The target was UPF0235 protein AUJ46_00535 from Candidatus Peregrinibacteria.

Target sequence: MSPFRERLARKGSLSFTVRVHPGAKRTAIKGVMADETVKIDIAAAPEDGRANTELMRFLSREFSVPLSHVSIARGQNTRTKVIRLAM

Starting antibody Fv, with heavy (HC) and light (LC) chains each numbered sequentially: VH: EVKLEESGGGLVQPGGSMKLSCATSGFPFDPDEMDWVRQSPEKGLEWVAEIFDKSASYATYYAESVKGRFTISRDDSKRRVYLQMNTLRAEDTGIYYCTGLHFDEFYIEYWGQGTLVTVSA VL: DVVMTQTPLSLPVSLGNQASISCRSSQSLLAYNGNTYLHWYLQKPGQSPKLLIYKVSNRFSGVPDRFSGSGSGTDFTLKISRVEAEDLGVYFCSQLGNDTYTFGSGTKLEIK

This is the structural model for those sequences.
């Protein structure tokens, strides 16, 4: 996760790919794939946007950015998503 | 001053192919994403394709109307974005803009001048 | 896809009068992060579009205060309190949300 935080600090913004697994016991980063996709367990059901809301709150905390500066650019309804962060 | 300049438009017959190029200058070429937007009298403004940067694995997305026919790409070393258009149709006629989105507010911050593509028999 | 419906398509106006343009979306534009990515652009003849208002009501740098935006959810309005000759052209609303990027059909503001 350090390279992602470094990119955000350097540019003031970061786009990266996540793969989410909703319905987990707790929300946590599970690893980084070879293509730099970040695997994230989400402690929320996928329905009614709950997993997306939990994902964005988690990323806001993880990267220390306001929630309003976290967005799902692509993949609103899929496991693989492109995330945008801004400082 | 940021500049986007499209080239490669012109007249093409239905079923033909054409490649558009967008030269970028006036900032380090490290935008989080670049997009193509087209404009026609009949349909107005229409988003066409986007490409993300290296940190998002250069992921690409397309409007349904062009999926499978158009390919967006970028060459960061040359400061260029491309749109390869295959199997062109009359409804693809329009002015094609290379655009840059604001990283956080998602408005189109930068527009090129546009390049005209006319698909006509 | 999110459909953006603009009304009117043509808006004749006398200089100095108010103009009001409506933009309606087929679904709510409220994003999960609390933002509403509804923007307004003006395209003058022979030019590329230019940003006027971003996120419903925020005037872009250099845009006169006679331009104002409002609305929420699915209904949005651009108002020009006193139309000047430089305001003539085609106005577009746009949205980015639900993996879509769509524009209204445009409203041509022209002299009555």
């Amino acid at each position: 996760m350090s390279p992602f935080r470094e990119r955000l600090a350097r540019k003031g913004s970061l786009s990266f790919t996540v793969r989410v697994h909703p319905g987990a016991k707790r929300t946590a980063i599970k690893g980084v794939m070879a293509d730099e996709t970040v695997k994230i367990d989400i402690a929320a059901a996928p329905e009614d946007g709950r997993a997306n809301t939990e994902l964005m709150r988690f990323l806001s905390r993880e990267f220390s950015v306001p929630l309003s500066h976290v967005s799902i650019a692509r993949g609103q309804n899929t496991r693989t998503k492109v995330i945008r962060l801004a400082m | 001053e940021v500049k986007l300049e499209e080239s490669g438009g012109g007249l093409v017959q239905p079923g033909g192919s054409m490649k558009l190029s967008c030269a970028t200058s006036g900032f380090p070429f490290d935008p989080d994403e670049m997009d193509w937007v087209r404009q026609s009298p009949e349909k107005g403004l229409e988003w066409v394709a986007e490409i993300f940067d290296k940190s998002a694995s250069y992921a690409t997305y397309y409007a349904e109307s062009v999926k499978g026919r158009f390919t967006i790409s970028r060459d960061d070393s040359k400061r260029r974005v491309y749109l390869q258009m295959n199997t062109l149709r009359a409804e693809d006629t329009g002015i094609y803009y290379c655009t840059g989105l604001h990283f956080d507010e998602f408005y189109i911050e930068y527009w090129g001048q546009g390049t005209l593509v006319t698909v006509s028999a | 896809d999110v459909v953006m419906t603009q009304t009117p398509l043509s808006l004749p106006v006398s200089l100095g009068n108010q103009a009001s343009i409506s933009c309606r979306s087929s679904q709510s534009l409220l994003a999960y992060n609390g933002n509403t990515y509804l923007h307004w652009y003006l395209q003058k003849p022979g030019q590329s579009p230019k940003l006027l208002i971003y996120k419903v009501s925020n005037r872009f740098s250099g845009v006169p205060d006679r331009f104002s935006g409002s609305g929420s959810g699915t209904d949005f309005t651009l108002k020009i309190s006193r139309v000047e000759a430089e305001d003539l052209g085609v106005y577009f609303c746009s949205q980015l949300g639900n993996d879509t990027y769509t524009f209204g059909s445009g409203t041509k503001l022209e002299i009555k």

All structures and binding outcomes described here were computational predictions, and none was measured.

The first mutant, HC S55->V in CDR-H2, was predicted to leave binding essentially unchanged. Serine had rested against target R7 and hydrogen-bonded to the backbone of target S15. Valine lost that bond but packed against both F4 and R7 on the target's helix, perhaps an even trade. Serine was retained.

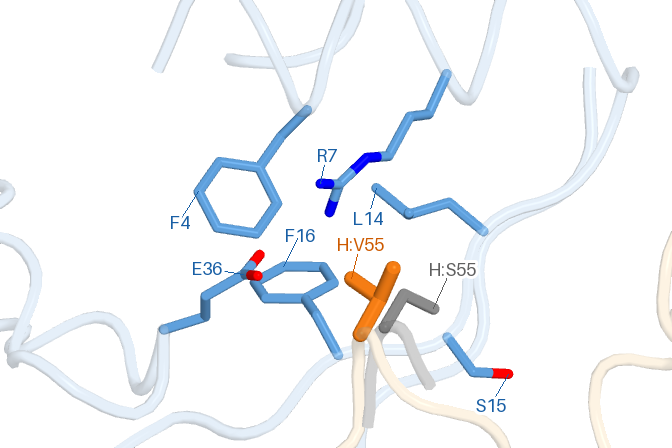
HC S55->V near target F4, R7 and S15, with the old side chain in gray, the new one in orange and target residues in blue. Dashes in these pictures mark polar contacts in a single prediction; the discussion ignores those that don't recur across predictions.

For LC D99->E in CDR-L3, the predicted effect was neutral. Like aspartate, glutamate lay against target R74 and hydrogen-bonded to the backbone of target G75 and Q76, suggesting that either carboxylate suited this loop. Aspartate stayed.

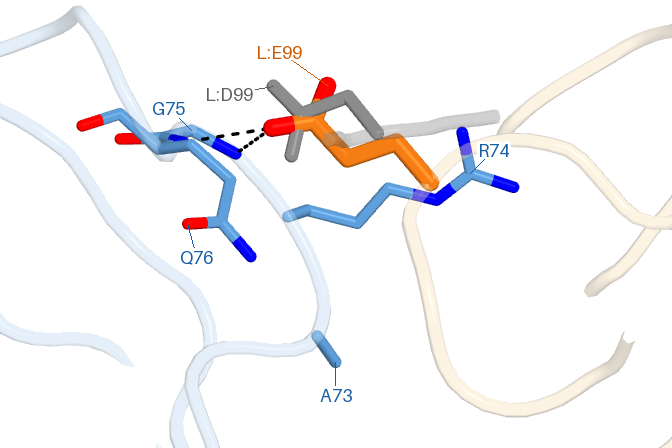
LC D99->E beside target R74, G75 and Q76.

LC Y32->D in CDR-L1 was predicted to boost binding. Tyrosine had lain across target G49, N52 and M56. Aspartate kept the M56 contact and formed a hydrogen bond to target Q76, which may have been worth more than the ring's broader packing. This mutant became the best design so far.

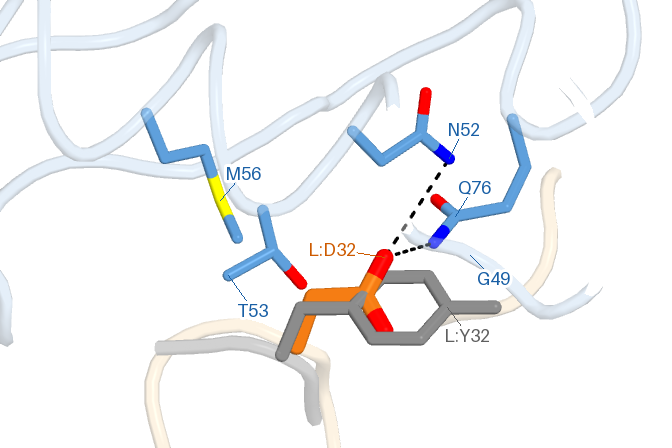
LC Y32->D among target G49, N52, M56 and Q76.

Pairing the reversion LC D32->Y with LC N33->S was expected to hurt. Tyrosine recovered its old packing at the cost of the bond to target Q76, while the shorter serine lost asparagine's hydrogen bond to the backbone of target V70. Either loss could have contributed, and neither substitution was kept.

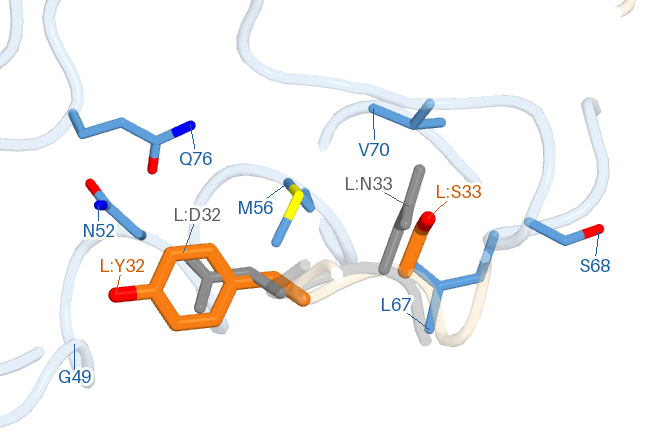
LC D32->Y and LC N33->S with target M56, S68, V70 and Q76.

With HC S55->G, the modelled interface deteriorated. Glycine gave up serine's packing on target R7 and its bond to the target S15 backbone, and neighboring HC A56 lost a backbone bond to target T17. Unlike valine, glycine had no side chain to offer in compensation. It was not adopted.

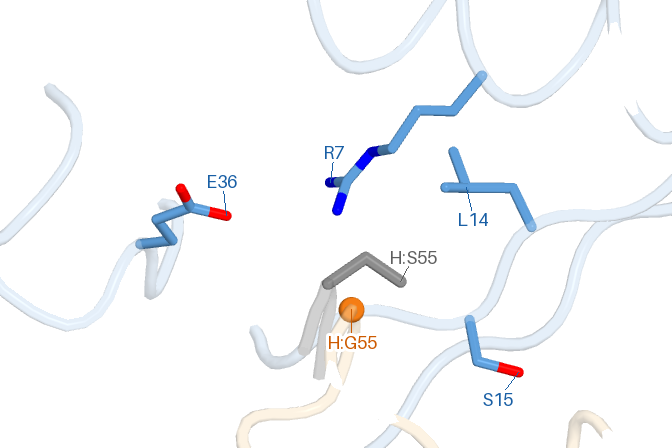
HC S55->G near target R7 and S15.

HC F52->V in CDR-H2 was predicted to diminish binding sharply and was discarded. Phenylalanine had covered target S15, A73, R74 and V82, a patch spanning several strands. Valine was probably too small to fill this space, although no reliable complex was obtained to show it.

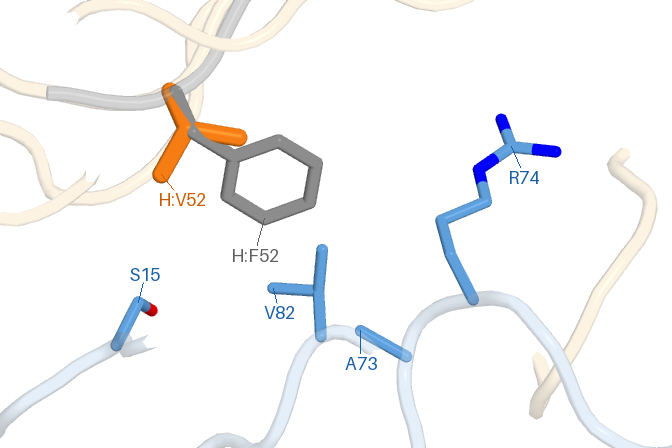
HC F52->V overlaid on the earlier design's pose, with target S15, A73, R74 and V82.

The predicted effect of HC F52->L with HC S57->P was strongly negative, and the mutant could not be placed on the target with confidence. Leucine removed the aromatic ring, and proline could not donate the hydrogen bond that serine had made to the backbone of target D35. Their separate effects were unresolved, and both were dropped.

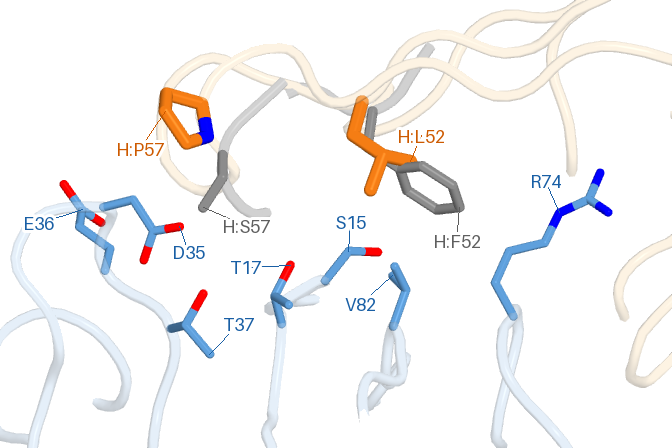
HC F52->L and HC S57->P overlaid on the earlier design's pose, with target S15, D35, R74 and V82.

The modelled interface improved with HC A56->D in CDR-H2. Alanine had packed on target S15 and F16 and made a backbone bond to T17. Aspartate added hydrogen bonds to the S15 and T17 hydroxyls and reached target V82, while HC F103 packed more widely. These gains apparently outweighed the loss of contacts from HC D30 and HC D32 to target K11, and the substitution was carried forward.

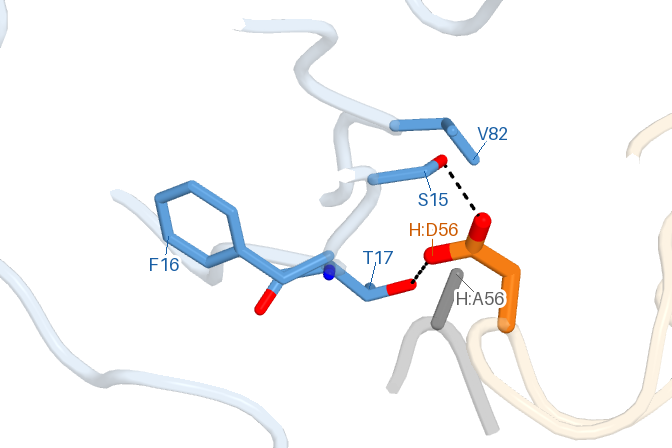
HC A56->D against target S15, F16, T17 and V82.

HC F106->W in CDR-H3 was expected to hurt. Tryptophan preserved phenylalanine's packing on target S71 and A73 and extended it to I72, while LC N33 lost contact with target M56. The contacts did not clearly explain the decline, and phenylalanine remained.

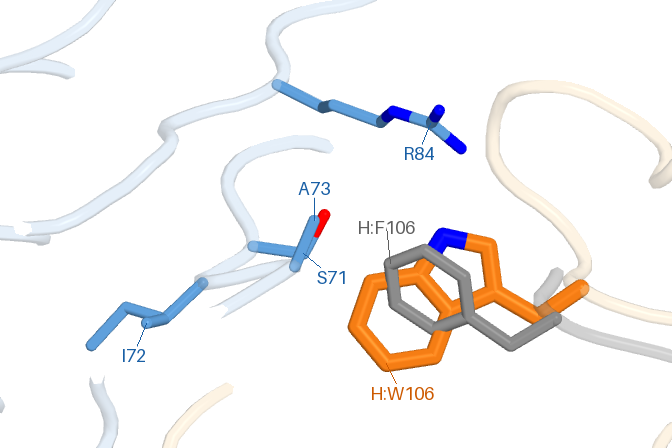
HC F106->W beside target S71, I72, A73 and R84.

Together, HC S55->T and LC N33->T were predicted to diminish binding greatly. HC T55 bonded to the target S15 backbone, which serine only grazed in this background. LC T33 still touched target M56 but lost the bond to the V70 backbone, and LC D32 no longer bonded to target Q76. The LC losses were the likelier cause, though this was not isolated. The pair was rejected.

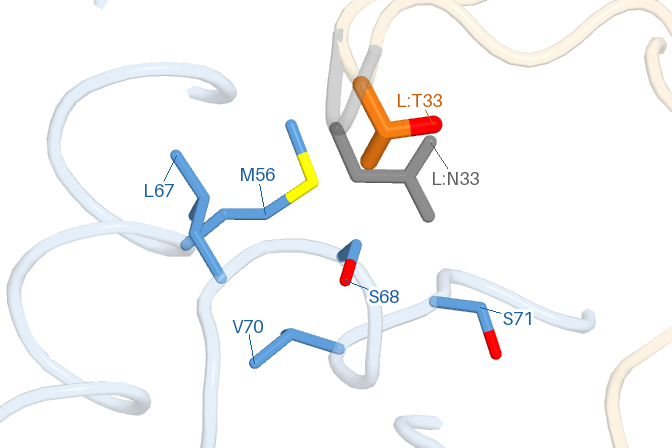
LC N33->T near target M56, S68 and V70.

LC N33->Y also had a large negative predicted effect and was set aside. No dependable pose emerged, but a bulky ring plausibly could not fit where the small amide had touched target M56 and bonded to the V70 backbone.

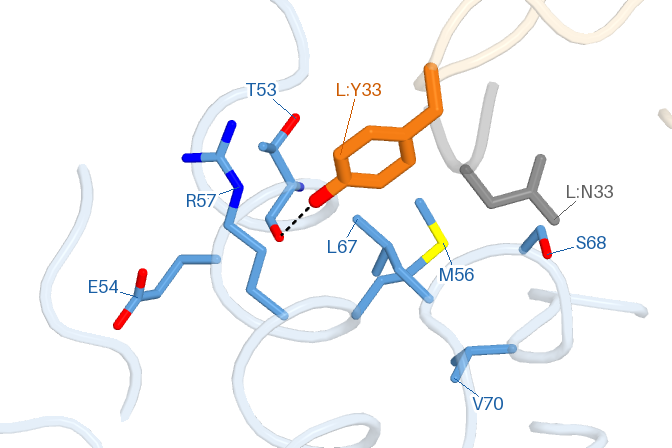
LC N33->Y near target M56, L67, S68 and V70.

The modelled interface deteriorated severely with LC D99->H. Histidine hydrogen-bonded to target R74 but lost aspartate's bonds to the G75 and Q76 backbone, and HC D56 lost its bonds to target T17. Since glutamate had been tolerated, this loop appeared to need a carboxylate to accept its backbone hydrogen bonds. Aspartate was kept.

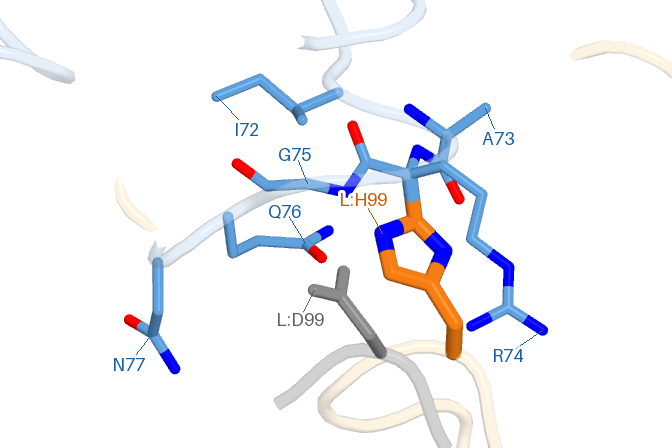
LC D99->H beside target R74, G75 and Q76.

HC E105->Q in CDR-H3 combined with LC N98->S in CDR-L3 was expected to help. LC N98 had only brushed target N77, and neither new residue made a persistent target contact in this comparison; the bond from LC D32 to target Q76 was even lost. The contacts therefore left the gain unexplained, and neither substitution could be credited alone. Both entered the best design so far.

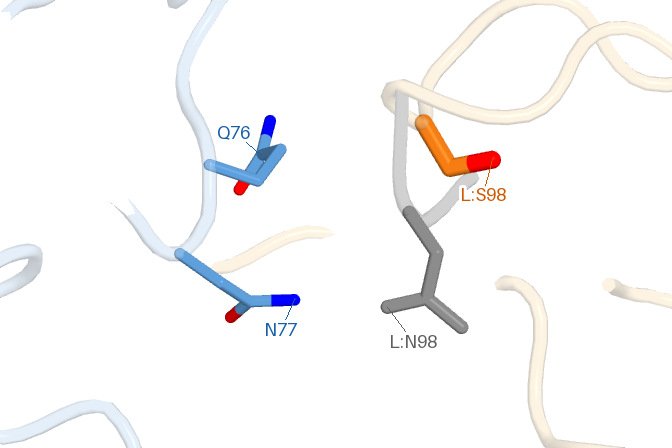
LC N98->S near target Q76 and N77.

The reversion HC D56->A was predicted to boost binding and was adopted. Alanine gave up the side-chain bonds to target S15 and T17, but the pose shifted, HC D30 and HC D32 re-engaged target K11, and HC D32 bonded to target S13. Because aspartate had been favored earlier, the balance between these contacts seemed to depend on the rest of the antibody.

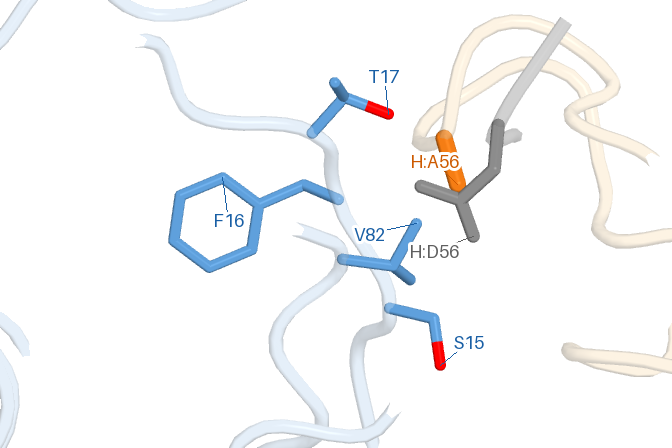
HC D56->A against target S15, F16, T17 and V82.

For HC F106->R, the predicted effect was negative. Phenylalanine now rested on target R84, and arginine kept that contact but brought a second positive charge close to it. Repulsion probably contributed, and the substitution was not kept.

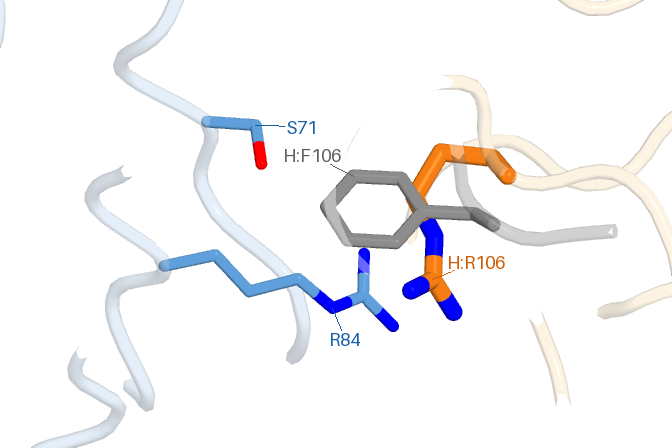
HC F106->R near target S71 and R84.

HC F106->P was likewise expected to hurt. Proline scarcely reached target S71 or R84, and HC F103 left target A86 while gaining contact with S15 and R84. Given the tryptophan and arginine results, phenylalanine seemed the best match in size and charge, and it stayed.

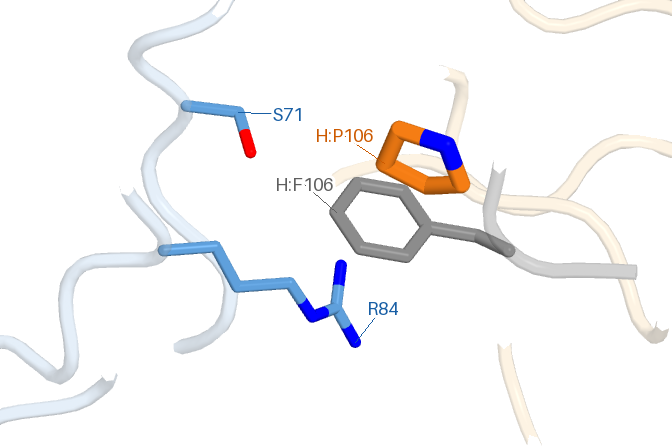
HC F106->P near target S71 and R84.

HC A56->Q was predicted to diminish binding and was rejected. Glutamine reached target V82 but lost alanine's contacts with S15, F16 and T17. The pose shifted, separating HC D30 and HC D32 from target K11. Glutamine thus appeared to pay the same price as aspartate without its compensating hydrogen bonds.

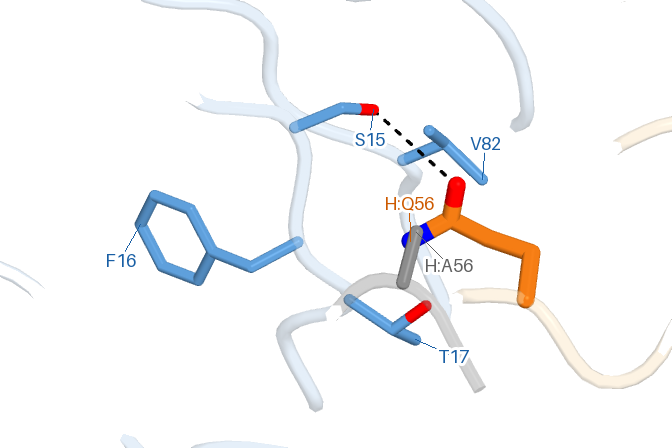
HC A56->Q among target S15, F16, T17 and V82.

With HC D30->E in CDR-H1, the modelled interface deteriorated markedly. Both residues bonded to target K11 through their own backbone, and the mutant even gained contacts from HC F52 to target R74 and from LC Y101 to target R84. The contacts gave no reason for the decline, and aspartate was retained.

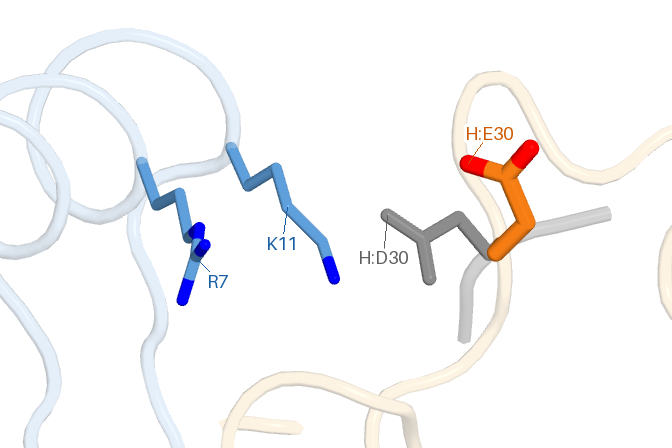
HC D30->E near target R7 and K11.

The best design overall carried HC E105->Q, LC Y32->D and LC N98->S, and was predicted to bind far better than the starting antibody. In its confidently modelled complex, LC D32 bonded to target Q76, and LC S98 bonded to Q76 and the target I72 backbone, although these bonds had not appeared consistently.

Final sequence: VH: EVKLEESGGGLVQPGGSMKLSCATSGFPFDPDEMDWVRQSPEKGLEWVAEIFDKSASYATYYAESVKGRFTISRDDSKRRVYLQMNTLRAEDTGIYYCTGLHFDQFYIEYWGQGTLVTVSA VL: DVVMTQTPLSLPVSLGNQASISCRSSQSLLADNGNTYLHWYLQKPGQSPKLLIYKVSNRFSGVPDRFSGSGSGTDFTLKISRVEAEDLGVYFCSQLGSDTYTFGSGTKLEIK

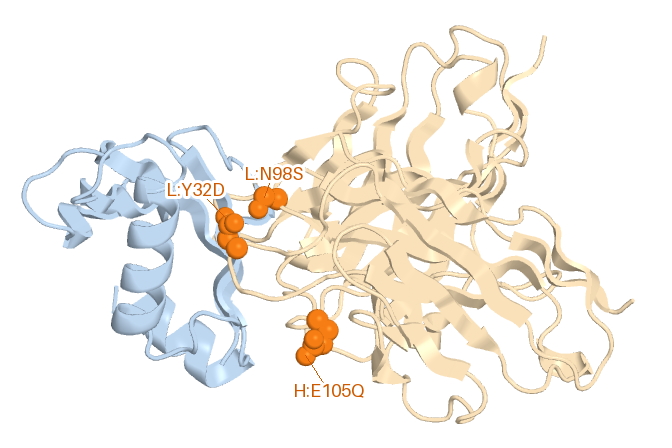
The final complex, with the target in pale blue, the antibody in pale orange and side chains differing from the start as orange spheres.

Overall, the predictions favored acidic partners for the target's basic residues: HC D32 and HC D53 for K11, HC E50 for R74 and R84, and HC E33 for R84. They also favored phenylalanine at HC 52, over target A73 and V82, and at HC 106, against target R84. Exposed target backbone was best met by compact polar groups, with asparagine at LC 33 for V70 and a carboxylate at LC 99 for G75 and Q76. Aspartate was preferred to tyrosine at LC 32, serine or valine suited HC 55, and alanine at HC 56 preserved the target K11 contacts in the final background. The predictions argued against shrinking HC F52, replacing LC N33 or HC F106, placing positive charge beside target R84, lengthening HC D30, and introducing glycine at HC 55, glutamine at HC 56 or histidine at LC 99.